Engineer: The target is CRISPR-associated endoribonuclease Cas2 2 from Archaeoglobus fulgidus: MVVIVYVIVAYDVNVERVNRVKKFLRRYLNWVQNSLFEGELSSADLEEVKMGLREIINEDEDMVVIYRFRSADAFKREVMGIEKGLGGEEVI

The starting antibody Fv, numbered sequentially along its heavy (H:) and light (L:) chains, is: VH: QVQLQESGPGLVKPSQTLSLTCSFSGFSFETNGVRIGWIRQPSGKGLEWLAHIFWDDDAEYNPSLKSRLTISKDTSKNQVSLKITSVTAADTAVYFCAHIIPTGSKDEYWGQGTLVTVSS VL: DIQMTQSTSSLSASVGDRVTITCRASQSIGDRLNWYQQKPGKAVKLLIYYADQLQSGVPSRFSGSGSGTDYTLTISSLQQEDFATYFCQQRQSSSLTFGQGTKLEIK

Predicted complex (target, then binder):
């Protein structure tokens, strides 16, 4: 059976590489806000995401943080201000 | 609540340009980072992906149709448009728009479809 | 392009039957496969993603299996409302492709 994890990917990447990170991540994950993506991935796809990010970033200048959860229910999201990304709808 | 609705001309003559509009609600490009795509289905046949457009205006097209397709968005109106040039009877189909999700994401939503007939 | 083949175009079965619909990819797609249900006059509905993950709100009688190039959708006990066309879609490449569909008819 396919093993699924929920991930949140946050990054602080130099302007010359940041668009490449965005275009790469959007194929796998949902954009939430600037430099923040999230969604479900298979374990295989998470490894592909990690490998692809390593090929784009400069480890001396850039930072990527990946939070892994068993499911989306492992955390609660609260939004202040204008709702962005997946919003406050229960449909998620 | 996410909703998508297609609108189109119904009937188009051969060699003309087919223009389609997808109007959506319950999300926006500015707040959701969405990808909207177009899929068509000729009568009694399977589904064929045509194009999609990302929130940042980047677009991807079916390679076999790429020279005839243009997808665009109007963020302020929550609309995505598709144009197909030089239509023939082979372009007769039901056209769907959809909130296309990344691999493995739930909450993919499709419109009900709009029939377009290409006939002289 | 990755071709998706559903070798059976239509299938007849009775309420309560176990039904299996198959889908083959022209190359390995790494479990990046969706199953959809299409009923006349209604929006297309996502049933299964990542080959075997059930979409929220989809009855548990639906299940997916397979890997590599060969995938199946199973309905364990067919219900009246399951009359529909079912098709698979690969998500491995950016050029998305669908199977031709399998129409499920109830006797």
């Amino acid at each position: 059976m396919v093993v699924i994890v929920y991930v949140i990917v946050a990054y602080d990447v130099n302007v010359e590489r940041v668009n490449r990170v965005k275009k790469f991540l959007r194929r796998y994950l949902n954009w939430v806000q600037n430099s923040l993506f999230e969604g479900e991935l298979s374990s295989a796809d998470l490894e592909e995401v990690k490998m692809g990010l390593r090929e784009i970033i400069n480890e001396d200048e850039d930072m990527v943080v990946i939070y892994r959860f068993r499911s989306a229910d492992a955390f609660k999201r609260e939004v202040m201000g204008i709702e962005k990304g997946l919003g406050g709808e229960e449909v998620i | 609540q996410v909703q998508l609705q297609e609108s189109g001309p119904g009937l188009v003559k051969p060699s003309q340009t087919l223009s389609l509009t997808c109007s959506f609600s319950g999300f926006s490009f500015e707040t959701n980072g969405v990808r909207i795509g177009w899929i068509r289905q000729p009568s009694g046949k399977g589904l064929e992906w045509l194009a999609h457009i990302f929130w940042d205006d980047d677009a991807e097209y079916n390679p076999s149709l790429k020279s005839r397709l243009t997808i665009s968005k109007d963020t302020s109106k929550n609309q995505v448009s598709l144009k197909i040039t030089s239509v023939t009877a082979a372009d007769t189909a039901v056209y769907f728009c959809a909130h296309i999700i990344p691999t493995g994401s739930k909450d993919e939503y499709w419109g009900q479809g709009t029939l377009v007939t290409v006939s002289s | 392009d990755i071709q998706m083949t559903q070798s059976t175009s239509s299938l007849s079965a009775s309420v309560g039957d176990r039904v299996t619909i198959t889908c083959r990819a022209s190359q390995s797609i790494g479990d990046r496969l969706n199953w959809y249900q299409q009923k006349p006059g209604k929006a297309v509905k996502l049933l299964i993603y990542y080959a075997d993950q059930l979409q929220s709100g989809v009855p548990s009688r639906f299940s997916g299996s397979g890997s590599g190039t060969d995938y199946t959708l199973t309905i364990s006990s067919l219900q009246q409302e399951d009359f529909a066309t079912y098709f698979c879609q690969q998500r491995q490449s950016s050029s998305l492709t669908f199977g031709q569909g399998t129409k499920l008819e109830i006797k």

Analyst: Every structure and binding outcome here comes from prediction rather than measurement.

Engineer: What do H:F54D, H:W55F and H:D56Q do together?

Analyst: They are predicted to be harmful. H:W55 rests against the target's K22, R26, W31 and F37, while phenylalanine reaches only W31. H:Q56 loses the aspartate's salt bridges to K22 and R26, and the pose shifts. A new bridge from H:D54 to R26 apparently cannot compensate.

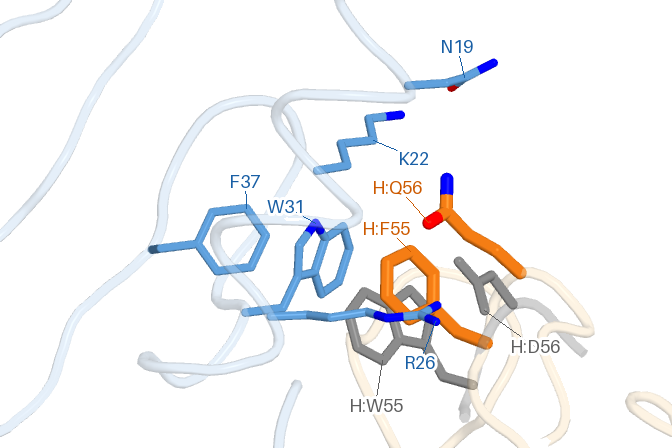
H:W55F and H:D56Q, with old side chains gray, new ones orange, and target K22, R26, W31 and F37 blue. These views use one predicted model apiece and draw its polar contacts as dashes; some don't hold up in repeat predictions, and the text doesn't count them.

Engineer: How about L:R32S with L:D52Y?

Analyst: This pair is predicted to be harmful. Serine gives up the salt bridges to target D45 and E48, and tyrosine keeps M1 but loses the hydrogen bond to the V2 backbone. The binder also moves, and heavy-chain bridges to K22 and K23 disappear. Either substitution could be responsible.

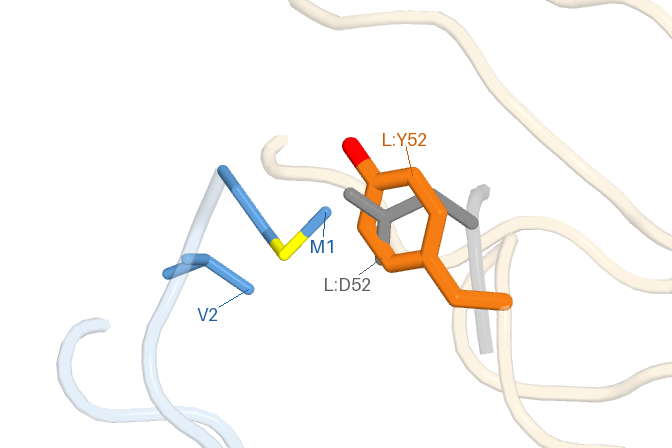
L:D52Y beside target M1 and V2.

Engineer: And H:W55I alone?

Analyst: It is predicted to be harmless. Isoleucine holds none of the tryptophan's contacts, while salt bridges rearrange, with H:D56 trading target K22 for K23. The large ring seems dispensable despite all it touches.

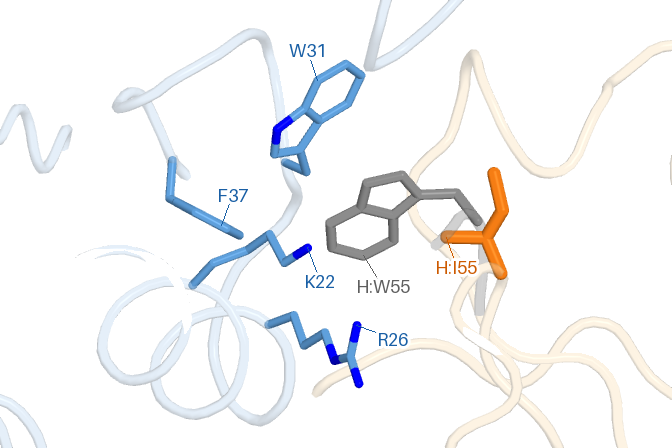
H:W55I with target K22, R26, W31 and F37.

Engineer: What happens with H:D56W, H:P102N and L:D31W?

Analyst: The prediction is that they are very harmful. Originally H:D56 pairs with target K22 and R26, H:P102 lies against Y28, L29 and N30, and L:D31 touches V2. The new design cannot be placed reliably. Lost charge, added bulk or a looser loop could each contribute.

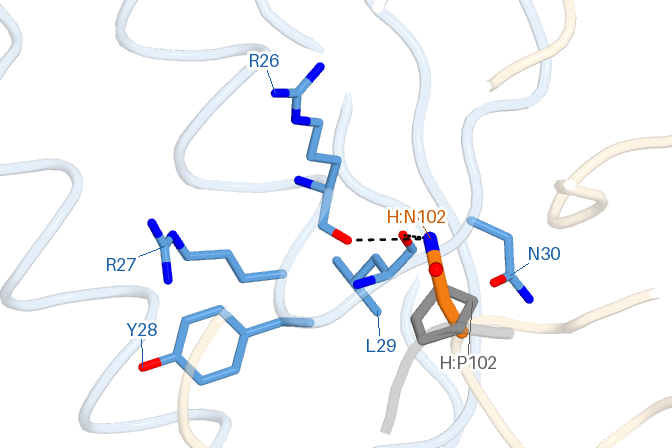
H:P102N near target Y28, L29 and N30.

Engineer: What about H:R35F and H:G104Y?

Analyst: Together they are predicted to be very harmful, leaving no trustworthy pose. H:R35 only grazes target R27, as H:G104 does E40, so direct contacts do not explain it. One or both may support loop shape.

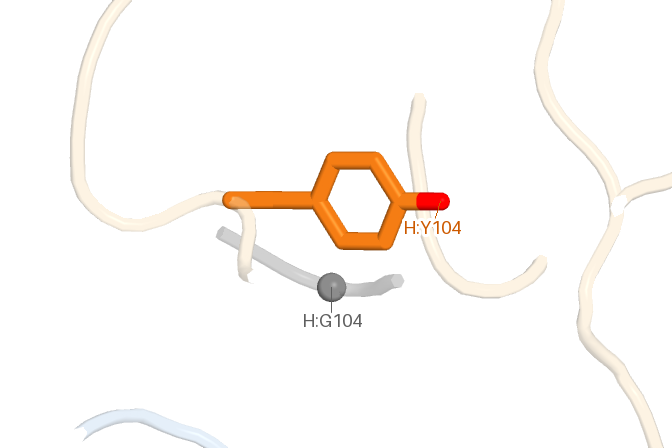
H:G104Y, with no target residue close enough to draw.

Engineer: How does H:I101L with L:R32N fare?

Analyst: It is predicted to be harmless, with no real gain. Leucine just brushes target N30. Asparagine replaces the bridges to D45 and E48 with a hydrogen bond to D45, suggesting that L:32 need not be positive.

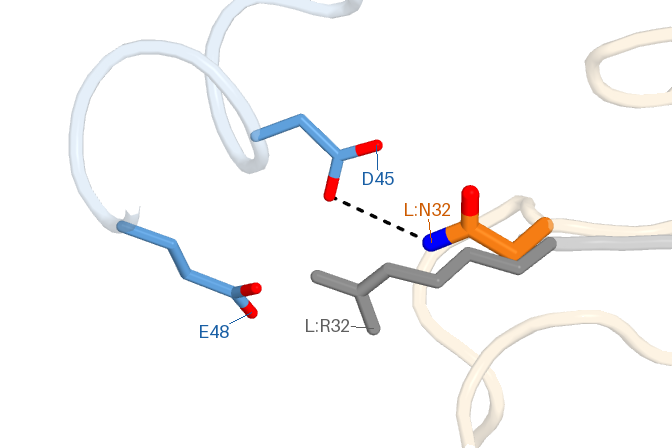
L:R32N with target D45 and E48.

Engineer: What does L:A51T do?

Analyst: It is predicted to be helpful, and this design replaces the start as the template for further substitutions. Alanine has no stable contact, and threonine only skims target V2. Nearby, L:D31 gains a hydrogen bond to S42, though it also approaches the like-charged D45. The branched side chain may help by settling the neighboring loops.

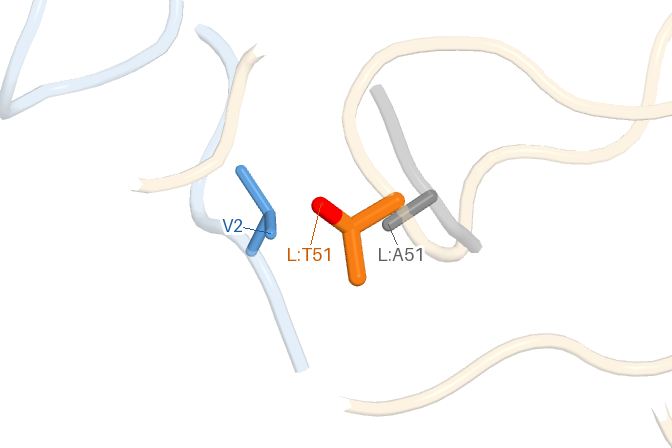
L:A51T beside target V2.

Engineer: Suppose we add H:S28M, H:W55F and L:Y50K?

Analyst: That set is predicted to be very harmful, with no dependable placement. H:S28 has no regular contact, and H:W55 has tolerated isoleucine. L:Y50, however, lies across target I4, L41, S42 and D45 and hydrogen-bonds to the last two. Losing its ring is a plausible cause, though not an isolated one.

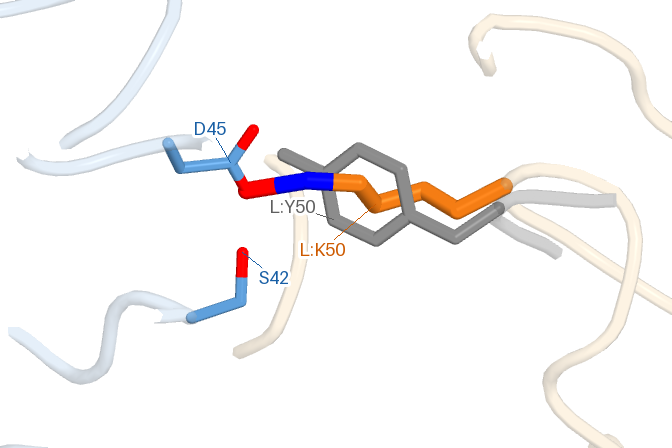
L:Y50K near target S42 and D45, with the old binder laid onto the new pose.

Engineer: And H:T31M?

Analyst: The substitution is predicted to be neutral, so the template stays. Methionine reaches target E83 where threonine had no stable partner, and its loop gains contacts at G85 and G88. Lost bridges to K22 and K23 may offset these.

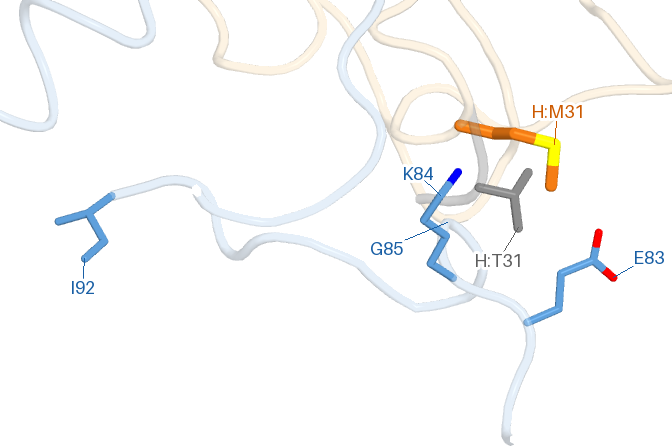
H:T31M with target E83, K84, G85 and I92.

Engineer: What comes of H:D58Y?

Analyst: On its own it is predicted to be very harmful. The aspartate bridges target K23 and R26, and with tyrosine no convincing pose emerges. This basic helix probably needs a compact negative partner here, which a bulky neutral ring cannot supply.

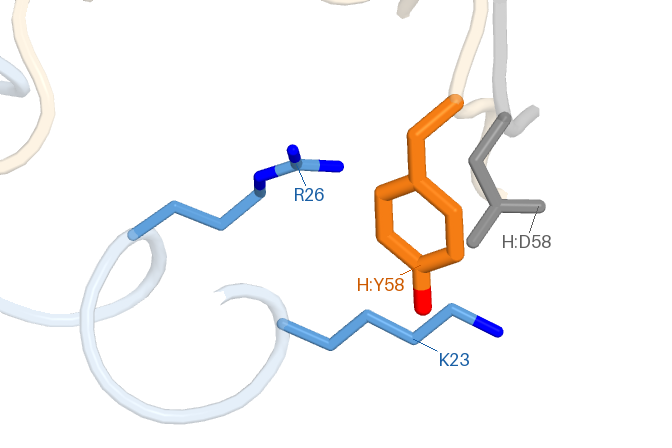
H:D58Y beside target K23 and R26.

Engineer: How about H:E60D, H:D107F and L:R32V?

Analyst: They are predicted to be helpful, and all three enter the template. The pose shifts, and H:D60 bridges target R27, which the glutamate did at the start but not in the outgoing template. H:F54 also gains R27. L:V32 gives up the D45 bridge, and neither residue at H:107 has a lasting contact. A better grip on R27 may explain the gain, but no single substitution can be credited.

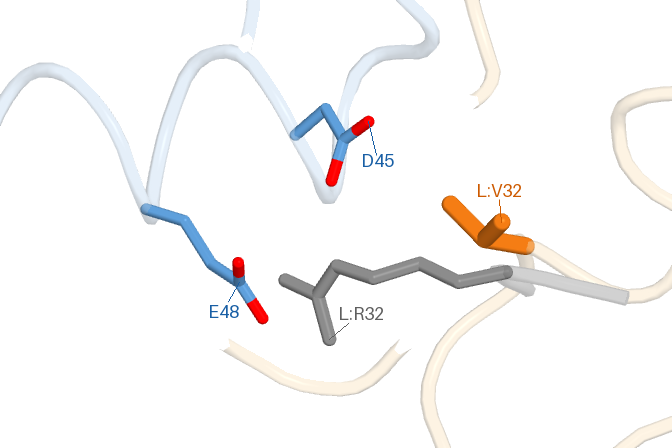
L:R32V with target D45 and E48.

Engineer: What of H:E30W, L:Y50W and L:R91Y?

Analyst: This combination is predicted to be very harmful. L:R91 rests on target Y28 and bridges D45 and E48, whereas tyrosine scarcely reaches R27. L:W50 keeps much of the old packing and the D45 hydrogen bond, and H:W30 loses a faint touch on W31. The pose moves, and the lost bridges look the likeliest problem.

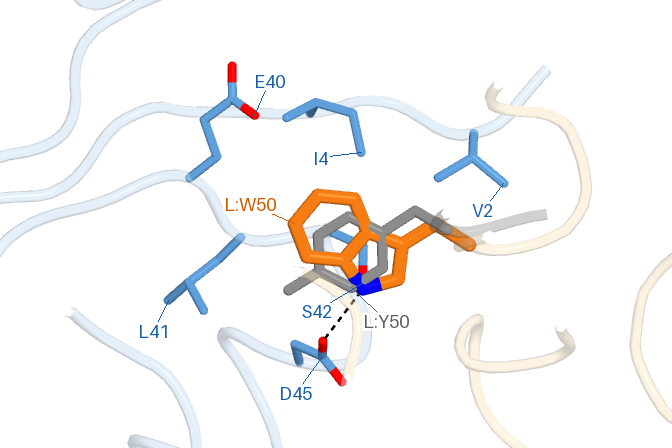
L:Y50W among target I4, E40, L41, S42 and D45.

Engineer: And L:R91Y by itself?

Analyst: It is predicted to be harmful, though less so than the trio. The same contacts with target Y28, D45 and E48 vanish. Arginine seems suited to this acidic patch, perhaps especially with L:R32 gone, and the trio's other substitutions probably add damage.

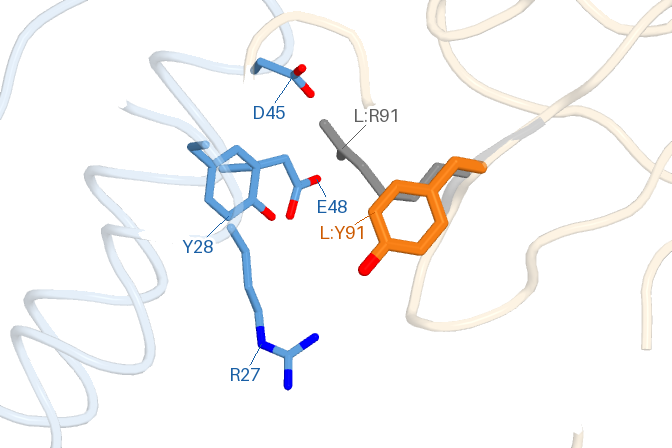
L:R91Y with target R27, Y28, D45 and E48.

Engineer: What does L:S93E change?

Analyst: It is predicted to be harmless, but is not kept. Serine lightly touches target Y28 and E48, and glutamate holds neither. L:R91 loses those same partners while H:E30 gains backbone hydrogen bonds to G85 and L86, possibly an even trade.

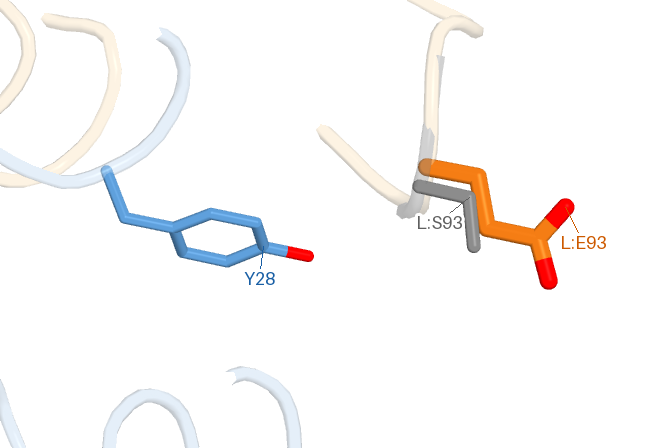
L:S93E near target Y28.

Engineer: How do H:D60N and L:Y49R fare?

Analyst: They are predicted to be very harmful. L:R49 turns a marginal contact with target E40 into a salt bridge, but neutral H:N60 loses the bridge to R27. H:F54 also leaves R27, and H:P102 leaves Y28. The new charge pair apparently cannot replace the hold on that helix.

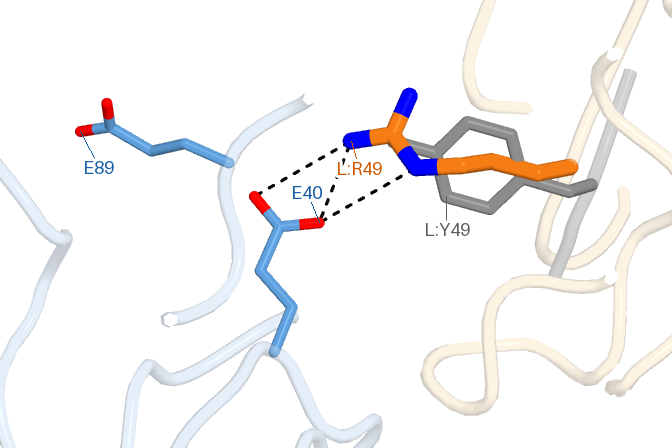
L:Y49R with target E40 and E89.

Engineer: What about H:F54A?

Analyst: This single substitution is predicted to be very harmful. Phenylalanine lies against target R26 and R27, while alanine hardly reaches R26. The H:D60 bridge goes too, along with H:P102's packing on Y28 and L29. The ring probably gives the arginines a flat surface and steadies the surrounding contacts.

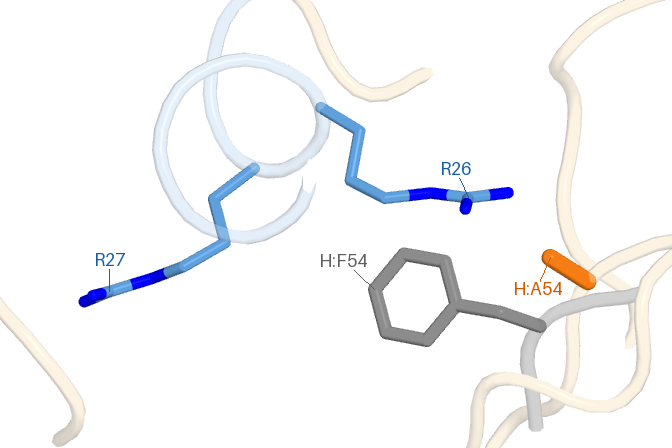
H:F54A beside target R26 and R27.

Engineer: And H:N32R?

Analyst: It is predicted to be neutral, leaving the template unchanged. Asparagine only skims target G85, whereas arginine hydrogen-bonds to the backbone of G87, G88 and E90. Meanwhile H:F54 loses R27 and L:R91 loses E48. Contacts with this glycine-rich, probably flexible tail may only make up for those losses.

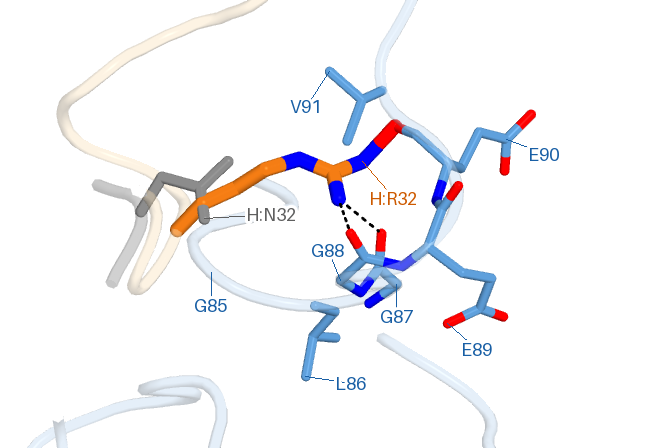
H:N32R along target G85 through V91.

Engineer: What happens with H:D60E and H:T103H?

Analyst: The pair is predicted to be harmful. Glutamate still bridges target R27, but H:F54 no longer touches it. Histidine exchanges threonine's hydrogen bond to the E40 backbone for one to E90. Either the longer acid or the larger ring could disturb the fit.

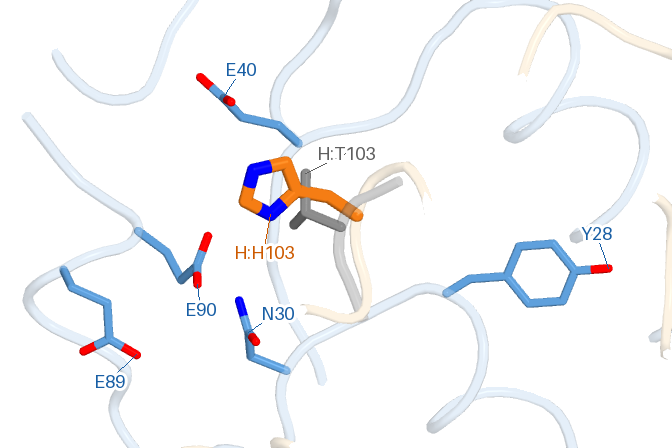
H:T103H with target Y28, N30, E40, E89 and E90.

Engineer: How about H:G33S with L:Q92R?

Analyst: These are predicted to be helpful, and both are kept. Glycine makes only glancing contact with target R26 and W31, while serine hydrogen-bonds to the backbone of L29 and W31 and sits against N30. L:R92, like the glutamine, only grazes E48, although the L:S93 backbone gains a hydrogen bond to it. Serine offers the clearer explanation, but positive charge near E48 may contribute.

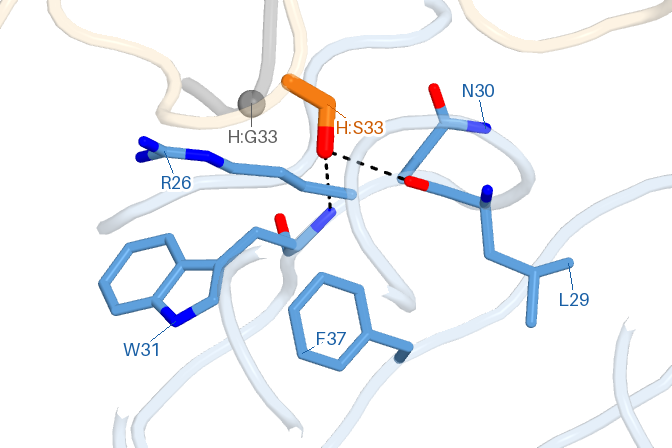
H:G33S with target R26, L29, N30 and W31.

Engineer: Which design is best overall?

Analyst: The one carrying H:G33S, H:E60D, H:D107F, L:R32V, L:A51T and L:Q92R is predicted to bind far better than the start, with a confidently modelled interface. Its sequence is: VH: QVQLQESGPGLVKPSQTLSLTCSFSGFSFETNSVRIGWIRQPSGKGLEWLAHIFWDDDADYNPSLKSRLTISKDTSKNQVSLKITSVTAADTAVYFCAHIIPTGSKFEYWGQGTLVTVSS VL: DIQMTQSTSSLSASVGDRVTITCRASQSIGDVLNWYQQKPGKAVKLLIYYTDQLQSGVPSRFSGSGSGTDYTLTISSLQQEDFATYFCQQRRSSSLTFGQGTKLEIK

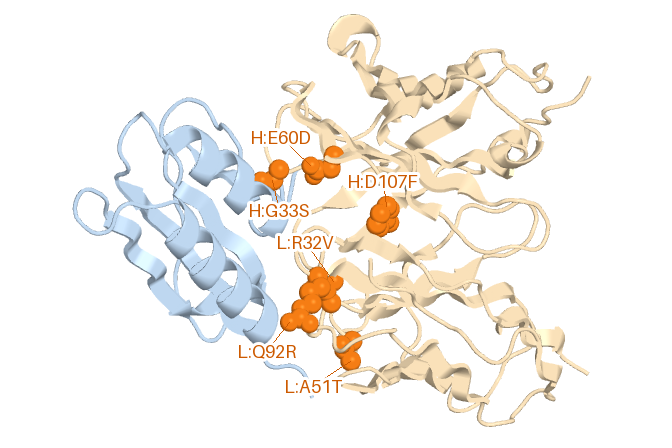
The final complex, with the target pale blue, the binder pale orange and side chains that differ from the start as orange spheres.

Engineer: So what does this target want from a binder?

Analyst: The predictions favor matching two oppositely charged helices. The target's K23, R26 and R27 suit aspartates at H:56, H:58 and H:60, with an aromatic ring at H:54. Its D45 and E48 suit arginine at L:91. Single substitutions give the firmest support for H:F54, H:D58 and L:R91.

Around these, the models favor proline at H:102 and a small hydrogen-bonding side chain at H:33 along target Y28 to W31. They also favor tyrosine at L:50 against I4, L41, S42 and D45, and threonine at L:51 with aspartate at L:52 beside V2.

They argue against removing the central charges or the H:54 ring, and most designs that introduce large aromatics fare worse. H:55 and L:32 appear more tolerant, and extra contacts with the target's tail bring no predicted gain when contacts on the helices are lost in exchange.